The starting design is a 93-residue minibinder set against the GAE domain of AP-2 complex subunit alpha-1 from Arabidopsis thaliana.

Target sequence: ALCLKDSGVLYEDPHIQIGIKAEWRGHHGRLVLFMGNKNTSPLTSVQALILPPAHLRLDLSPVPDTIPPRAQVQSPLEVMNIRPSRDVAVLDFSYKFGAN

Starting binder sequence: MIRIYALFLQYPDDDDPDRIINVLALLNPSQGKFKIFASLSRPNEIADLTLIAEFTEEEFNELFSIYKKSGEGIAGLLSDYADEFYREVQRNQ

Predicted complex (target, then binder):
């Protein structure tokens, strides 16, 4: 078994690191989406969109539209499994760096 | 655009009817990051997810190629590997 903090990174490029940390109690999950800005300039127009399958209730706390230089933001994501299903959830992220 | 796919499944624990095996499979195909987390939980117990499988980019690419050719795709890959590692959690309890 590995530490969830270090092993939860799901995306990384020169500008951003995105990961998930998770804990569970019964039928409820408490996930935290973390997004780290690796630059000395802000990331702007940050957006996260979740396309939940019908069997899950997914409540993502608002994601800030700007991540300051060298800062990490964390957005809680509450998960409840409503009924059995094998449908896949999709999480889409976008951001801007610089003027674009 | 960054897209992450997630499959969350819960299975009964064959050895203890009060426990649930939770499996979370997460996939970023653009960077070949495929991770499977699992935990056991009881109604009043907090259980942190433990990484039980992580694939190298090379390993993922081989698996993904198979699933693309079969037509099962990302959903099939996530589903099959959640089941495989649920069984591994079961055996190791």
């Amino acid at each position: 078994a590995l530490c969830l903090k270090d092993s939860g990174v799901l995306y990384e490029d020169p500008h951003i690191q995105i990961g998930i940390k998770a804990e569970w109690r019964g039928h409820h999950g408490r996930l935290v989406l973390f997004m780290g800005n690796k630059n000395t300039s802000p990331l702007t127009s940050v957006q996260a969109l979740i396309l939940p399958p019908a069997h899950l209730r997914l409540d993502l706390s608002p994601v800030p539209d700007t991540i300051p230089p060298r800062a990490q933001v964390q957005s809680p994501l509450e998960v409840m499994n409503i009924r059995p299903s094998r449908d896949v959830a999709v999480l889409d992220f976008s951001y801007k760096f610089g003027a674009n | 655009m960054i897209r992450i796919y997630a499959l969350f499944l819960q299975y009964p624990d064959d050895d203890d009817p009060d426990r649930i095996i939770n499996v979370l499979a997460l996939l970023n195909p653009s960077q070949g990051k495929f991770k499977i987390f699992a935990s056991l939980s009881r109604p009043n117990e907090i259980a942190d997810l433990t990484l039980i499988a992580e694939f190298t980019e090379e390993e993922f690419n081989e698996l993904f190629s198979i699933y693309k050719k079969s037509g099962e795709g990302i959903a099939g890959l996530l589903s099959d590997y959640a089941d495989e590692f649920y069984r591994e959690v079961q055996r190791n309890q």

All structures and binding effects here are computed predictions, and experiments might show otherwise.

The binder's first strand pairs with a target strand, the backbones of I2, I4 and A6 hydrogen-bonding to target F93, L91 and A89. Along this strand, R3 forms a salt bridge with target D92, and F8 rests against target W24 and L56. A binder loop, I46 to L49, follows target A22 to R25, while D83 in the binder's second helix pairs with target R86. Residues belong to the binder unless marked as the target's. Each step is compared with the reference, the best design up to that point.

Step 1 models the swaps E54V and L78Y, which appear to impair binding. V54 reaches target L4, where the glutamate had no lasting partner, but Y78 gives up the leucine's packing against target V88. The salt bridge from D83 to target R86 also disappears, so losses along the helix may outweigh the new nonpolar contacts. The starting design remains the reference.

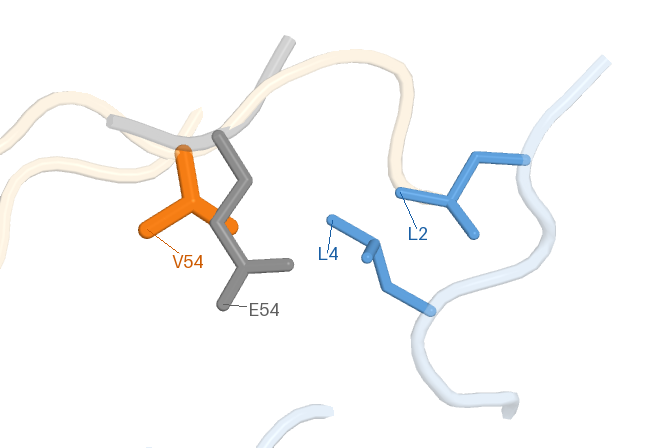
E54V beside target L2 and L4, with the old side chain in gray, the new one in orange and target residues in blue. Only one of the repeated predictions is pictured each time, with dashes for its possible hydrogen bonds; only those that persist from model to model count as bonds in the text.

In step 2, I2L, I4F, L9N and K35T are predicted to be probably harmful to binding. F4 adds contacts with target Y11, I18 and L91, but L2 lets go of target I18 and Y95. N9 moves from target R86 to target P84 and S85, and the shorter T35 lacks the lysine's hydrogen bond to target V9. With the D83 salt bridge also lost, the extra aromatic packing seems insufficient, and the swaps are dropped.

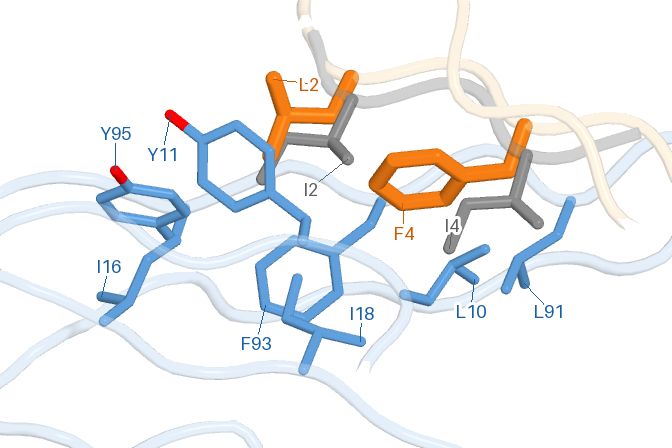
I2L and I4F among target L10, Y11, I18, L91, F93 and Y95.

For step 3, the model says I4Y and I46Q greatly weaken the interface. The binder shifts, and the backbone of residue 4 bonds to target F93 instead of L91, displacing I2 from that partner. Q46 lies against target C3 and K21 rather than E23 and R25. Tyrosine may fit poorly in the isoleucine's place by target L10, although the loop swap could also drive the movement. Neither is kept.

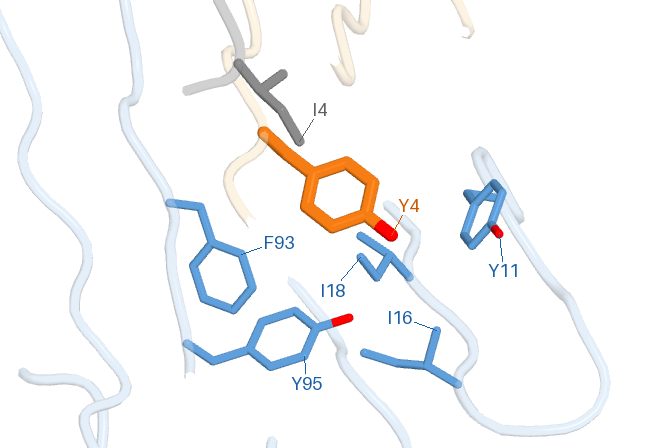
I4Y near target Y11, I18, F93 and Y95, with the old binder laid onto the new pose.

Bearing M1L and Y5L in step 4, the binder probably binds less strongly in the model. L1 touches target D92 as methionine did. Y5 covered target V88 and V90, whereas L5 only grazes target A89 and V90, suggesting that a broad ring suits this valine surface better. The reference is unchanged.

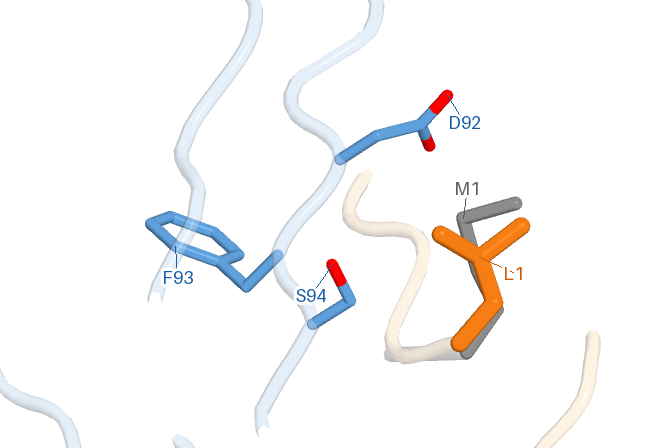
M1L beside target D92, F93 and S94.

Step 5 models I2Y, I4L, Q31M and D48W, and together they probably impair binding. The first strand slides by two residues, so that positions 2 and 4 bond to target Y95 and F93, and R3 and Y5 both leave target V90. M31 trades target Y11 and E12 for D13 and H15. W48 removes a like-charge encounter with target E23 and meets target L4, but this apparently does not repay the altered pairing. The set is discarded.

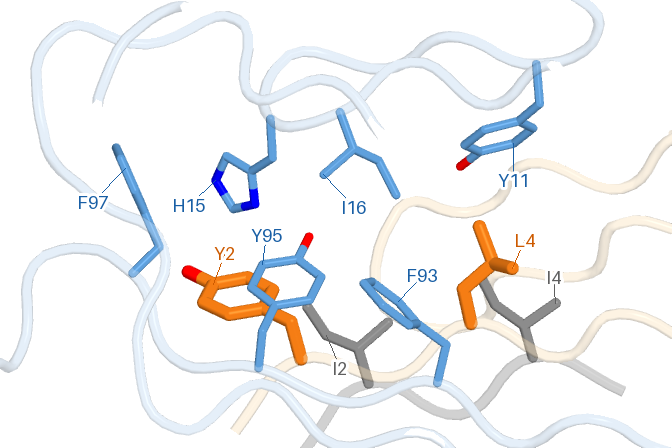
I2Y and I4L near target Y11, H15, F93, Y95 and F97, with the old binder laid onto the new pose.

For predicted binding, R3F and T50W in step 6 are very harmful. R3 lay across target V90 and paired with target D92, while the uncharged F3 sits by target S94 in a shifted pose. I2 again changes backbone partner from target F93 to Y95. W50 makes fuller contact than threonine, against target L4 and K5. The arginine's salt bridge may help hold the strands in register, though its effect is not isolated. Both swaps are dropped.

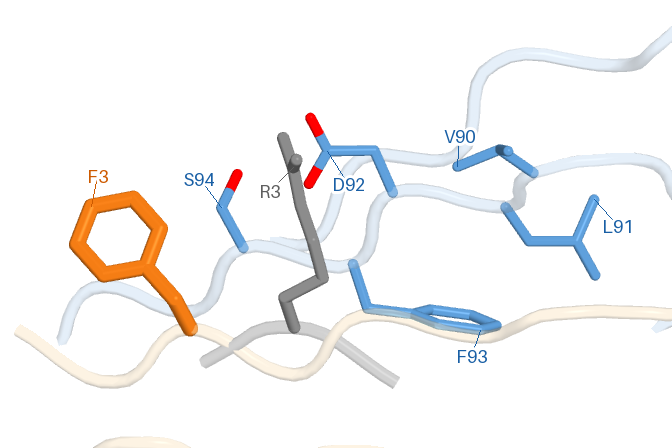
R3F alongside target V90 to S94.

In step 7, the model says N28D and P43D strengthen the interface. P43 had no persistent contact, but D43 lies against target R25 and hydrogen-bonds to the backbone of target G26. Nearby, D48 gains a salt bridge with target K21. D28 loses the asparagine's hydrogen bond to target L10 and only brushes that region. An acidic loop meeting basic target residues is thus the likelier explanation, although the swaps are tested only together. Both enter the new reference.

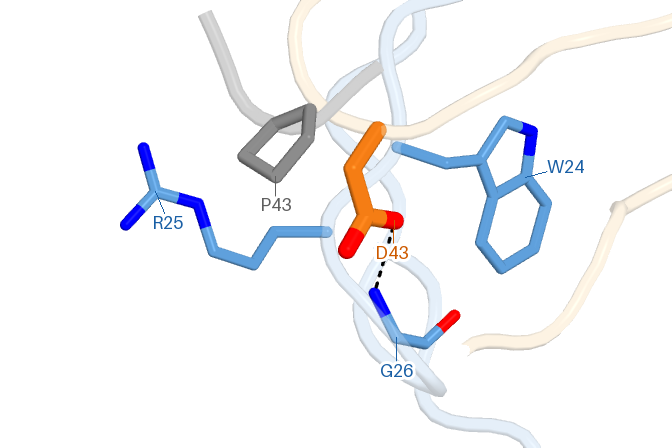
P43D near target W24, R25 and G26, with the old binder laid onto the new pose.

With P29K and Y86F in step 8, the binder is expected to bind far less strongly. Neither P29, in a loop, nor Y86, in the second helix, has a steady target contact in the reference, and the variant cannot be placed reliably on the target. The contacts do not explain the result, and the reference stands.

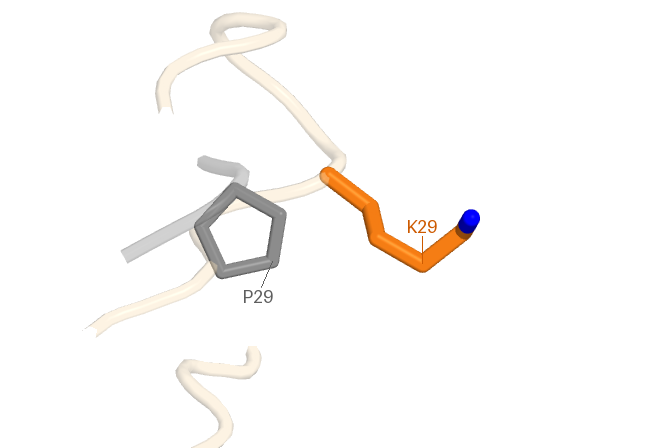
P29K, with the old binder laid onto the new pose and no target residue close enough to draw.

Modeled in step 9 are M1W, F8Y, N22W and S30L, which appear to impair binding severely. In the reference, F8 occupies a hydrophobic pocket formed by target W24, L31, L56, L58 and V79, and N22 touches target W24 while bonding to target G26. M1 and S30 meet target D92 and Y11, respectively. The variant has no dependable pose. A hydroxyl in the pocket or a bulky tryptophan beside it could be responsible, but no swap can be singled out, and none is kept.

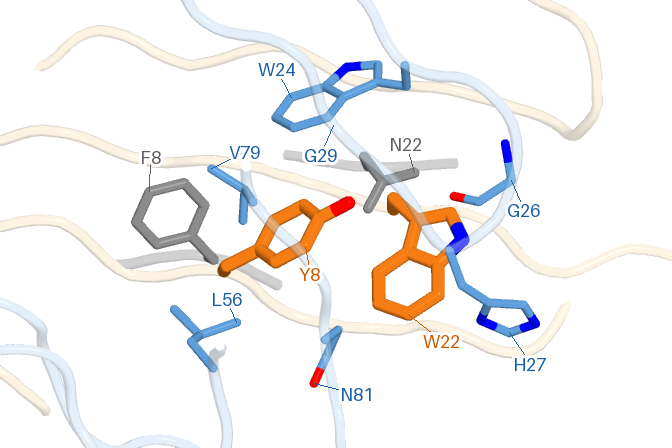
F8Y and N22W with target W24, G26, H27, L56 and V79.

In step 10, Q10P, D43E, A47E and A75D are computed to be harmful to binding. The pose shifts, and positions 10, 43 and 47 lose their hydrogen bonds to target H27, G26 and A22, respectively. Proline lacks the glutamine's amide and generally suits strands poorly. Where A75 skimmed the surface, D75 brings a negative charge close to target D87. F8 also parts from target W24. Any of these changes could contribute, and the set is dropped.

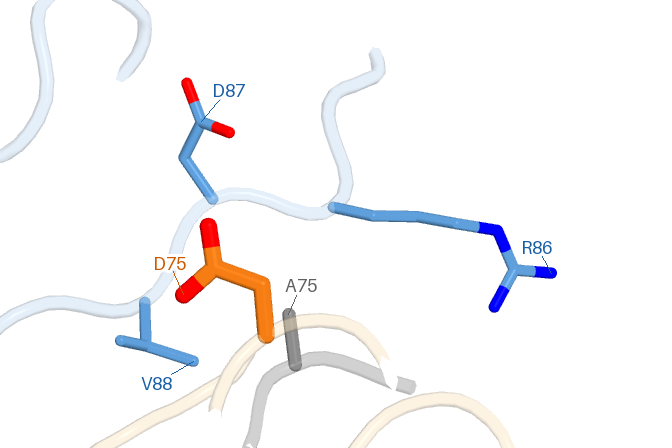
A75D beside target R86, D87 and V88.

According to the model, N22V and Q31R in step 11 weaken the interface. R31 keeps the glutamine's packing on target Y11, adds a hydrogen bond to it and forms a salt bridge with target D13. V22 still touches target W24, but the asparagine's bond to target G26 is gone, as is that of Q10 to target H27. The polar contacts with this target loop may matter more than the added charge pair. The reference stays.

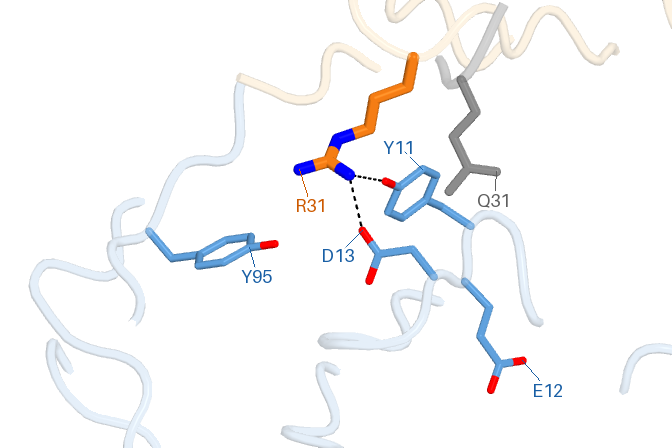
Q31R with target Y11, E12, D13 and Y95.

Carrying L9E and D43T in step 12, the binder is predicted to bind less strongly. Despite its complementary charge, E9 hardly reaches target R86, against which leucine packed. That arginine pairs with binder E72 and leaves S79 and D83. T43 makes only glancing contact with target W24 to G26 and lacks the aspartate's hydrogen bond. Either site could account for the decline, and neither swap is retained.

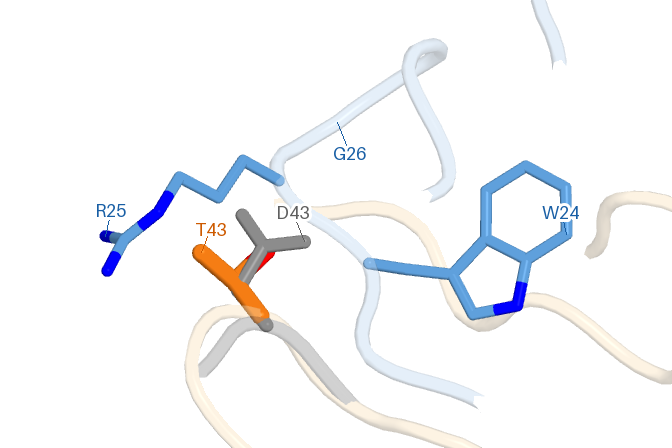
D43T beside target W24, R25 and G26.

Step 13 models P29K and S39A, which appear to enhance binding. Neither position holds a target contact before or after. The gains lie elsewhere: F37 meets target S7, L49 forms a backbone hydrogen bond with that same serine, and T50 rests on target K5. The effect is presumably indirect, perhaps a resettling of the third strand and the following loop. P29K, also present in step 8, is evidently tolerated in this company. Both swaps join the reference.

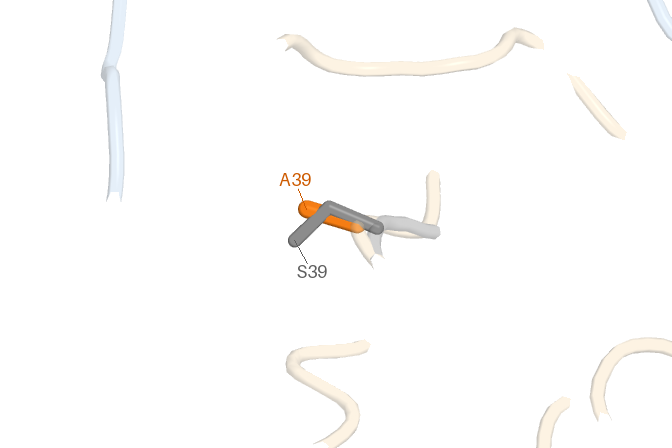
S39A, with no target residue close enough to draw.

For predicted binding, Q31E, E72K, Y86F and Q90M in step 14 are slightly beneficial. Q31 lightly touched target Y11 to D13, and E31 only grazes target Y11. The other three positions have no lasting target contact in either form, and I52 loses its packing on target L2, so the contacts leave the small gain unexplained. All four swaps are kept. K29 and F86 now coexist, suggesting that their result in step 8 depends on the surrounding sequence.

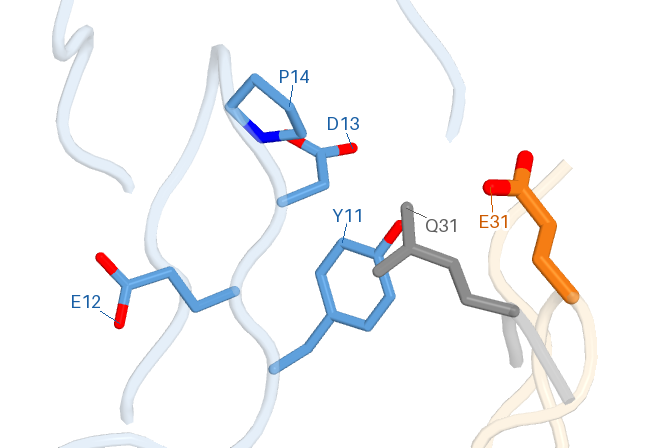
Q31E near target Y11, E12, D13 and P14.

The best design overall is that of step 14, which carries N28D, P29K, Q31E, S39A, P43D, E72K, Y86F and Q90M. Its interface is modeled with confidence, and its predicted binding is far better than that of the start.

Final binder sequence: MIRIYALFLQYPDDDDPDRIINVLALLDKSEGKFKIFAALSRDNEIADLTLIAEFTEEEFNELFSIYKKSGKGIAGLLSDYADEFFREVMRNQ

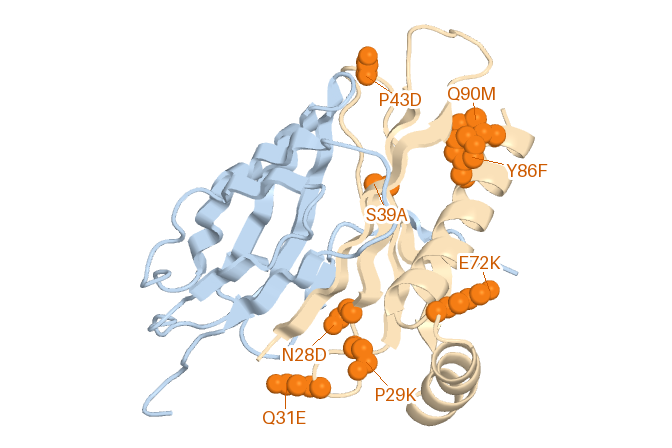
The whole final complex, with the target in pale blue, the binder in pale orange and side chains that differ from the start as orange spheres.

The predictions favor a binder whose first strand stays in register with target A89 to F93. That strand carries isoleucines at 2 and 4 for the nonpolar surface around target L10, Y11 and F93, arginine at 3 for target D92, probably an aromatic ring at 5 over target V90, and phenylalanine at 8 in the pocket by target W24. Target R25 to H27 is best met by hydrogen-bonding side chains, namely Q10, N22 and D43, and target R86 by L9, S79 and the acidic D83. Binder residues 44 to 52 add backbone pairing, with D48 facing target K21.

Because every swap is tested with others, the cautions apply to combinations. The predictions disfavor those that put larger aromatics at positions 2 to 4, add bulk in and beside the F8 pocket, replace D43 with glutamate or threonine, set an acid beside target D87, or separate D83 from target R86. The favored designs leave the first strand's sequence intact and gain contacts around it.